# Minibinder substitutions against coproporphyrinogen oxidase

The target was coproporphyrinogen oxidase from Bacteroidota.

Target sequence: MFRDKVEAFMRQFQKDLYQALEKCDGGAKFSADEWEHEGGGGGISRVIENGAVLEKGGVNFSAVQGELSPQFLKMLQMPDPAYFATGVSVVMHPHSPMVPITHMNVRYFEAGNGQAWFGGGIDLTPIYLDVKQAREFHEQMKAVCDKHHPSYYPEFKKWADDYFYNEHREETRGVGGIFFDRLMATDEISMEERLAFVHDVAYAFIPFYTSIMNQNRDLPHGEREKQWQLIRRGRYVEFNLVYDRGTKFGLLTKGRIESILMSLPTHASWHYNFKPESGSPEEKTQQHLKKDIDWLNAQ

Starting binder: NDPYSVDLSIERLPDGRTVRFTFYFPETGKEYEVKLDLDKVERALRFEVEFTDDGLRIKFAYFEGGREVEIVFFLPADRR

In silico complex, binder last:
Amino acid sequence: MFRDKVEAFMRQFQKDLYQALEKCDGGAKFSADEWEHEGGGGGISRVIENGAVLEKGGVNFSAVQGELSPQFLKMLQMPDPAYFATGVSVVMHPHSPMVPITHMNVRYFEAGNGQAWFGGGIDLTPIYLDVKQAREFHEQMKAVCDKHHPSYYPEFKKWADDYFYNEHREETRGVGGIFFDRLMATDEISMEERLAFVHDVAYAFIPFYTSIMNQNRDLPHGEREKQWQLIRRGRYVEFNLVYDRGTKFGLLTKGRIESILMSLPTHASWHYNFKPESGSPEEKTQQHLKKDIDWLNAQ
Amino acid sequence: NDPYSVDLSIERLPDGRTVRFTFYFPETGKEYEVKLDLDKVERALRFEVEFTDDGLRIKFAYFEGGREVEIVFFLPADRR
């Protein structure tokens, strides 16, 4: 009953999102790949390639059920292996180094013992830092969070900073955003109220990212900027292959390998001993890839 | 004086089941491919890049057909 309501929301959001991205991009359409999950249910993978703005992107819906492995049962501390999970996962890799990479996810998990929770988040990875855009992004995330609870933005912003972090590089993937998990019902907040929050997070993504696409799509760039983009994409690949736990359960995607590959850019580079030129926009960007920056008040 | 770089391209082939990782080393012109069959790869893909004083090490590991496959590329920093 409630799971059906959540699944219907996830299906509608996927459709609204990929159609909005198609319209904004103007150069390509999202394909469709419908798939079935062995334990029941399935999903729809929507992929765009070679668009006017987007080089590669995915908007993936799933609604699956089955039984958790003994290892996952222990990790989640659950006695009943039955589960249901539904969600949407999104990643966008633009052609232009001037248009940020973005990732978002919204998910719902329901255990056989009746426990249920939401998880999700939105993060932004500029290749070239635009402080105003980073501030505006965090202002929008705060506005969505504050509509629902005053503790959400400070907690979820901090969580995103800690999660999207390349420890071996001592740098963040981008400028963070919000990240949350295990968002359960309490005596004070119902699952319906949690769904309302997740719905608003999801639908805030559409105007947020399409605005950034339109603002930045025609900004000039050349070989220098493309080379920096490829280097930054290398760091993105490292995070996704080493640290990304957004698919650690493998429950919301076609398969773990497929999910990881969907998130990766088509091209990336590594350069031995690369250092940005002193005073350059590349150096400025690299210096701001840190946890705990107060983007709301950034100069 | 820069010893090397590596370019990676990741391409899903038209069959929809095969993903090709191509590592290109501009300084030598060498190219290496890893093809993954999405229906046969059974475990998490592991990817490591290590830059040391001695060179670049890339490790690419996955599990296919009941066996772990590990591929290591090493390009020395000093070619003399």

All structures and binding effects described here came from computation rather than measurement.

## 1. Tyr4 to Met, Asp7 to His, Glu42 to Ser

This variant was predicted to be advantageous and replaced the starting binder as the template. Loop residue Met4 kept the backbone hydrogen bond to target Tyr272. On strand 1, His7 gave up aspartate's hydrogen bond to target Ser269, while Ser9 gained one to target His267. Loop position 42 made no lasting contact either way. No single substitution could be credited.

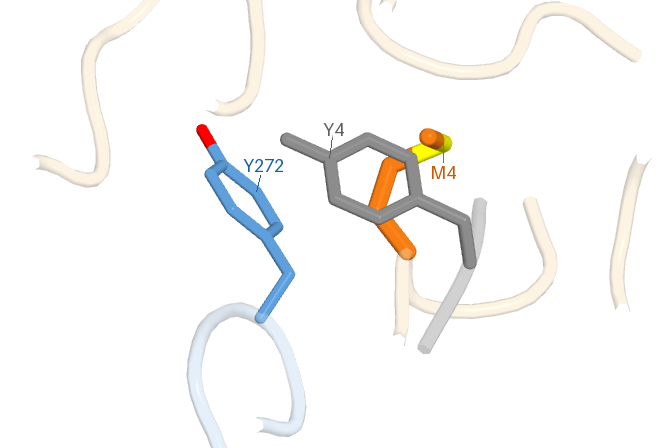
Tyr4 to Met beside target Tyr272, with the old side chain gray, the new orange and the target blue. Throughout, dashed lines are the polar contacts of just the one model drawn; only those that persist from model to model count as bonds in the text.

## 2. Leu38 to Thr, Phe47 to Tyr, Phe51 to Tyr

These substitutions were expected to hurt badly and were dropped. Loop residue Thr38 hydrogen-bonded to target Glu258, but the binder shifted, and both strand 4 rings left target Trp270. Phe47 had also rested against target Val237 and Leu241, a nonpolar patch that may accommodate a hydroxyl poorly.

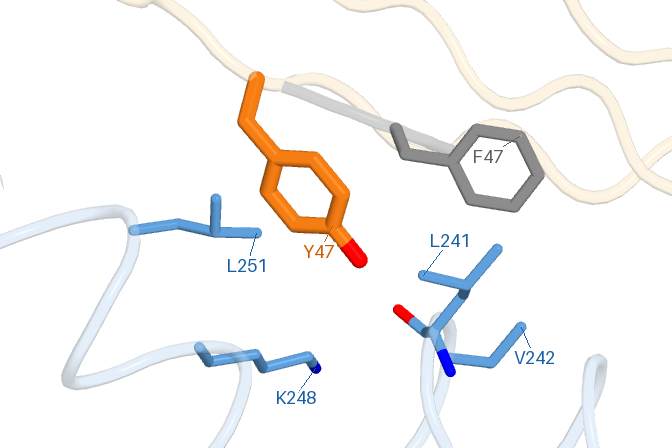
Phe47 to Tyr, overlaid in the new pose, with target Leu241, Val242 and Lys248.

## 3. Arg12 to Trp, Ala44 to Ile

The pair was predicted to be strongly advantageous and entered the template. On strand 1, Trp12 traded a salt bridge with target Glu258 for packing against Glu258, Leu261 and Met262. Loop residue Ile44 reached target Leu241 and Ile257, where alanine had only grazed Ile257, and binder Leu36 gained contact with target Leu261. Burying more nonpolar surface probably outweighed the lost charge pair.

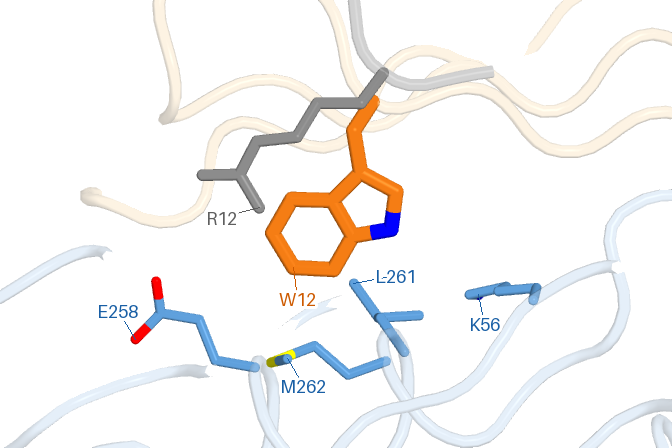
Arg12 to Trp with target Glu258, Leu261 and Met262.

## 4. Arg43 to Gln, Phe51 to Tyr, Arg79 to Gln

Predicted to be damaging, this variant was set aside. Tyr51 hydrogen-bonded to the backbone of target His271 but lost Trp270. In the loops, Gln79 lost arginine's packing against target Tyr272, and position 43 remained peripheral. Either lost aromatic contact could have contributed.

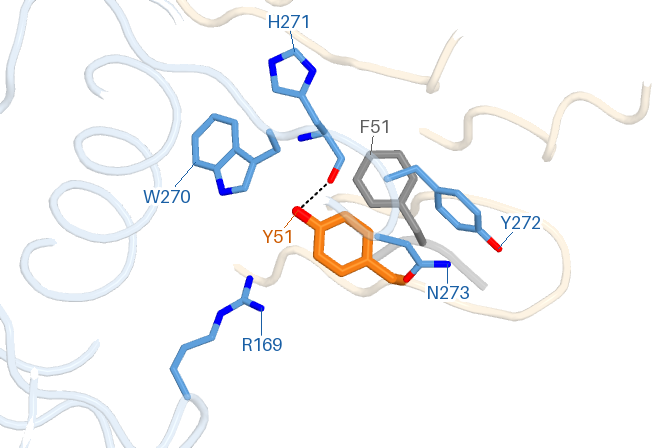
Phe51 to Tyr near target Trp270, His271 and Tyr272.

## 5. Leu38 to Ile, Val49 to Arg

The combination was expected to hurt severely, so the template stood. Ile38 still touched target Glu258. On strand 4, Arg49 exchanged valine's contact with target Trp270 for a salt bridge to Glu238 and a hydrogen bond to His168. The binder moved, separating Trp12 from target Leu261 and Ile44 from target Leu241. The polar gains apparently could not repay that packing.

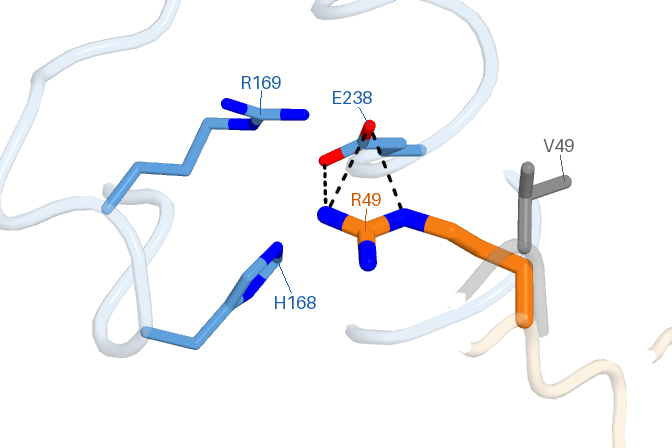
Val49 to Arg, overlaid in the new pose, with target His168, Arg169 and Glu238.

## 6. Ser5 to Ile, Phe51 to Asn

This pair was predicted to be tolerated, with no clear gain, and was not retained. On strand 1, Ile5 lay against target His271 as serine had. Asn51 left target Trp270 and His271 but kept Tyr272 and hydrogen-bonded to the Asn273 backbone. Binder Val6 also lost its Trp270 packing. New backbone hydrogen bonds, from binder Val49 and Thr52 to target Arg169 and Tyr272 respectively, may have compensated.

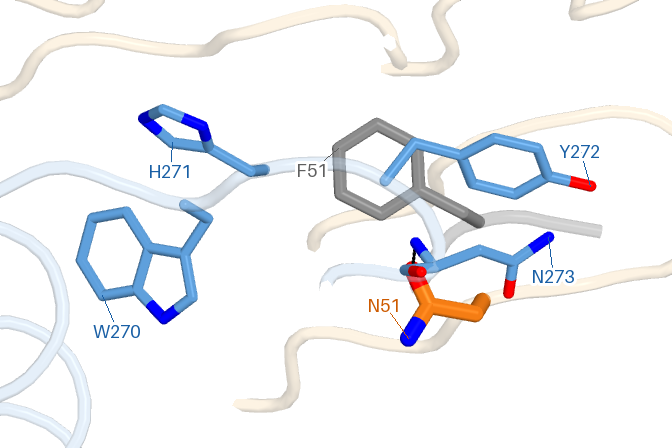
Phe51 to Asn alongside target Trp270 through Asn273.

## 7. Leu8 to Met, Leu38 to Val, Phe51 to Leu

Together these were predicted to be very damaging and were discarded. Met8, on strand 1, added contact with target Val237, Val38 switched from target Glu258 to Ile257, and Leu51 kept phenylalanine's partners. Despite gains elsewhere, binder Met4, Ser9 and Phe21 lost interactions with target Tyr272, His267 and Leu261 respectively, suggesting a poorer overall fit.

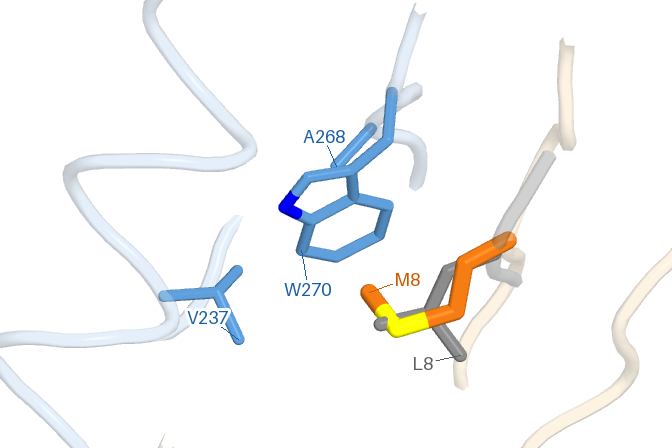
Leu8 to Met with target Val237, Ala268 and Trp270.

## 8. Met4 to Glu, Leu36 to Met, Arg79 to Tyr

The variant was expected to hurt and was not kept. Glu4 preserved the backbone bond to target Tyr272, but positions 4 and 79 both stopped packing against that residue. On strand 3, Met36 only brushed target Leu261, which branched leucine seemed to fit more closely.

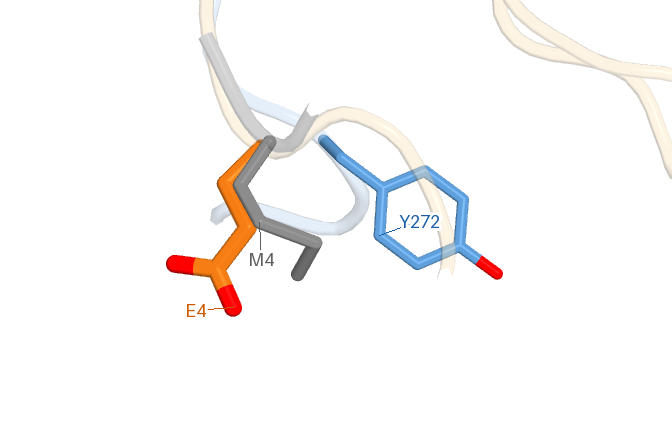
Met4 to Glu beside target Tyr272.

## 9. Ile10 to His, Arg79 to Tyr

A strongly damaging effect was predicted, leaving the template unchanged. His10, on strand 1, kept isoleucine's contacts with target Leu264 and Thr266 and added hydrogen bonds to Lys56 and the Pro265 backbone. However, binder Tyr79, Ser9 and Leu36 lost their respective contacts with target Tyr272, His267 and Leu261. Burying a polar ring may also have been costly.

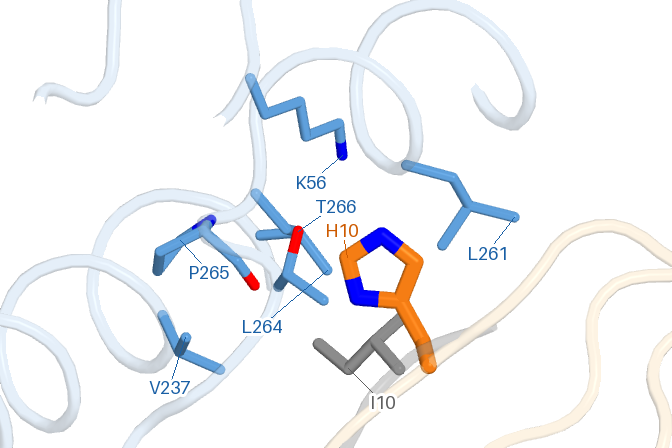
Ile10 to His with target Lys56, Leu264, Pro265 and Thr266.

## 10. Met4 to Trp, Trp12 to His, Val49 to Ile

These were expected to hurt greatly and were dropped. The smaller His12 held target Leu261 and Met262 but lost Glu258, and Trp4 kept only the backbone bond to target Tyr272. Ile49 stayed against target Trp270, while binder Phe47 lost target Glu238. Thinner packing at several sites was a plausible cause.

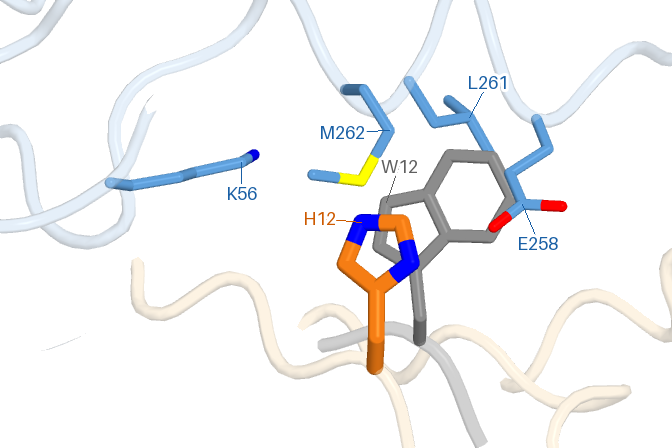
Trp12 to His near target Glu258, Leu261 and Met262.

## 11. Met4 to Glu, Val6 to Thr, Arg79 to Tyr

Predicted to be severely damaging, this variant was discarded. It could not be placed reliably, so its contacts were unknown. In the template, Met4 and Arg79 touched target Tyr272, and Val6, on strand 1, lay against target Trp270. Threonine resembles valine in shape, but its hydroxyl may have suited that ring less well.

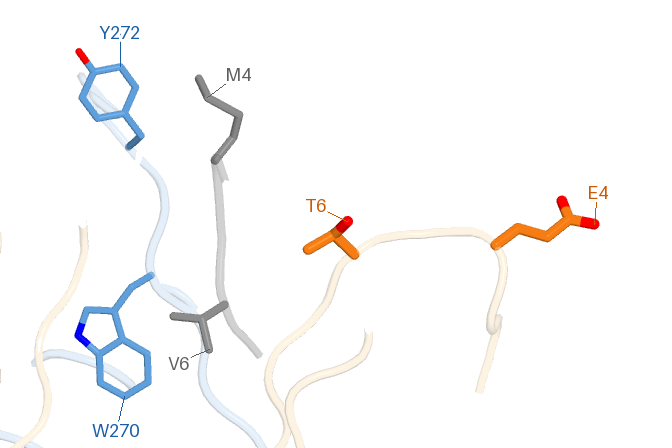
Val6 to Thr and Met4 to Glu, overlaid on the template pose, with target Trp270 and Tyr272.

## 12. Leu8 to Arg, Ile10 to Met, Arg79 to Lys

This set was expected to hurt badly, and the template stood. No dependable binding arrangement emerged. Leu8 and Ile10 had covered target Trp270 and Leu264 respectively, so a charge at position 8 was a likely liability, though inseparable from the other substitutions.

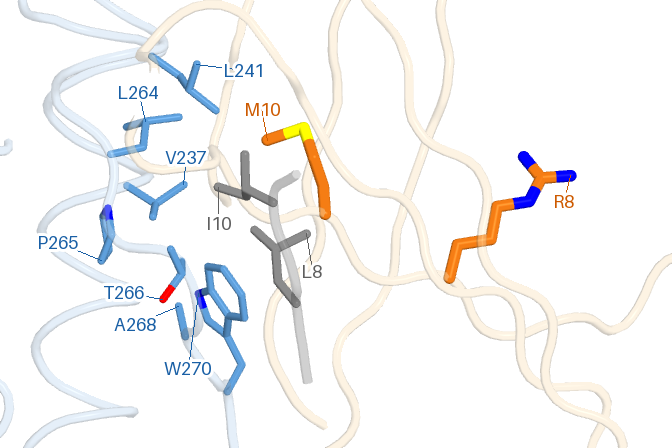
Leu8 to Arg and Ile10 to Met, overlaid on the template pose, with target Val237, Leu264 and Trp270.

## 13. Met4 to Phe, Val6 to Ile

The pair was predicted to be damaging and was not retained. Phe4 and Ile6 kept their backbone bonds and packing with target Tyr272 and Trp270 respectively. The contacts did not explain the decline.

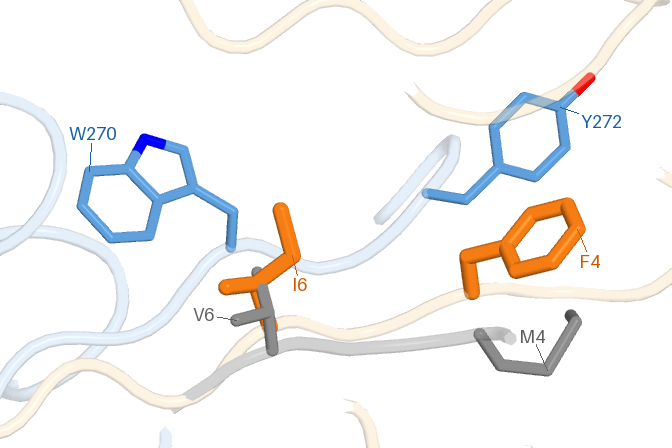
Val6 to Ile and Met4 to Phe beside target Trp270 and Tyr272.

## 14. Leu8 to Phe, Val49 to Ala

Expected to hurt substantially, these substitutions were set aside. Both residues still touched target Trp270, and Phe8 added packing against target Val237 and Ala268. Binder Ile10 and Thr52 gained contacts, but Ser9 lost its hydrogen bond to target His267. Redistributed bulk may have strained the fit, although the contacts hardly accounted for so large a loss.

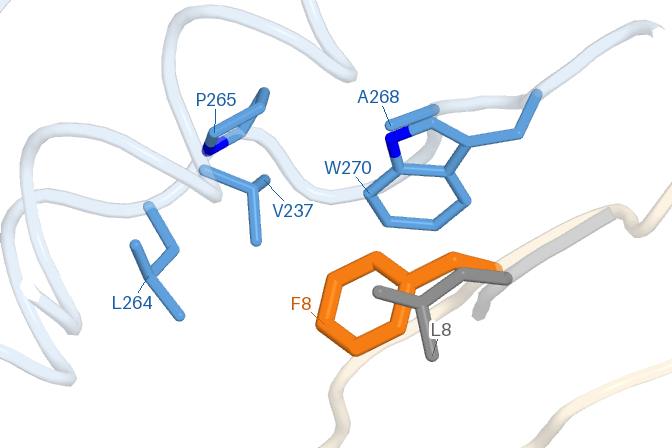
Leu8 to Phe with target Val237, Ala268 and Trp270.

## 15. Leu8 to Glu, Phe51 to Leu, Arg79 to Met

This variant was predicted to be highly damaging and was dropped. Its position on the target was uncertain. All three original side chains had packed along target Trp270 to Tyr272, and replacing Leu8 with a carboxylate would probably have required stripping water from a charge.

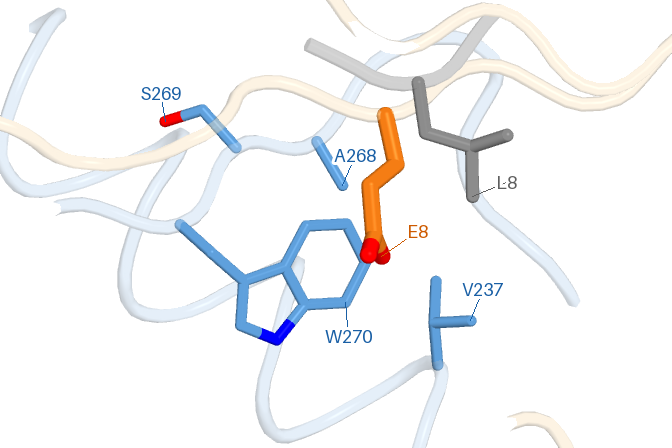
Leu8 to Glu, overlaid on the template pose, with target Val237, Ala268 and Trp270.

## 16. Leu36 to Thr, Phe47 to Tyr

The two were expected to hurt severely and were not adopted. Thr36 lost target Leu261, and Tyr47 left target Val237 and Trp270 to hydrogen-bond with the Leu241 backbone and lie against Lys248 and Leu251. The binder shifted, pulling Ile44 off target Leu241 and Val49 off target Trp270. Variant 2 had also shifted with Tyr47, implicating the hydroxyl without isolating it.

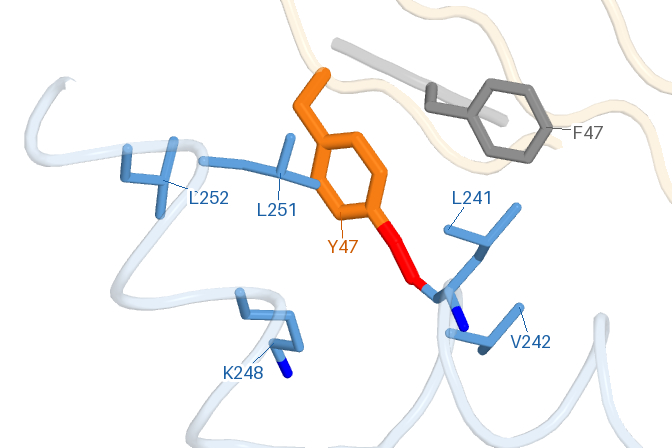
Phe47 to Tyr, overlaid in the new pose, with target Leu241, Lys248 and Leu251.

## What the predictions favored

The best design was variant 3, predicted to bind far better than the start. It carried Tyr4 to Met, Asp7 to His, Arg12 to Trp, Glu42 to Ser and Ala44 to Ile.

Final binder: NDPMSVHLSIEWLPDGRTVRFTFYFPETGKEYEVKLDLDKVSRILRFEVEFTDDGLRIKFAYFEGGREVEIVFFLPADRR

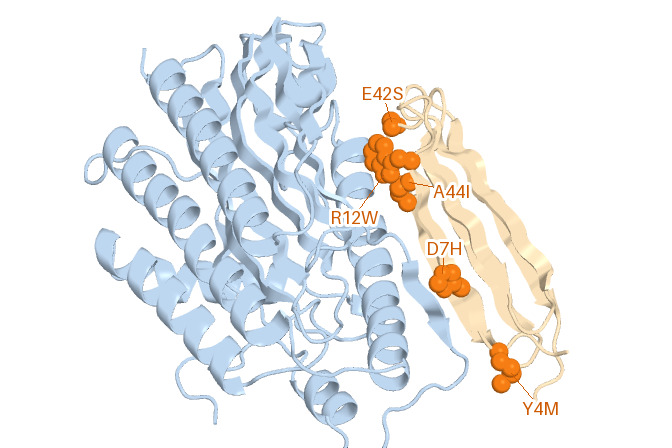
The final complex, with the target pale blue, the binder pale orange and substituted side chains as orange spheres.

In this confidently modelled interface, binder positions 4, 6, 8 and 10 paired through their backbones with target Tyr272, Trp270, Ala268 and Thr266, while His7 and Ser9 hydrogen-bonded to target His267.

Around that strand, the predictions favored closely fitted hydrophobic side chains: Val6, Leu8, Phe47 and Val49 around target Trp270, Ile10 against target Leu264, Trp12 and Leu36 against target Leu261, and Ile44 across target Leu241 and Ile257. Phe51 and Arg79 covered target Tyr272, although Asn51 was tolerated alongside Ile5.

The predictions disfavored combinations that placed charge at binder positions 8 or 49, put tyrosine at 47, resized Leu8 or replaced Arg79. Extra polar bonds seldom made up for disturbed nonpolar packing.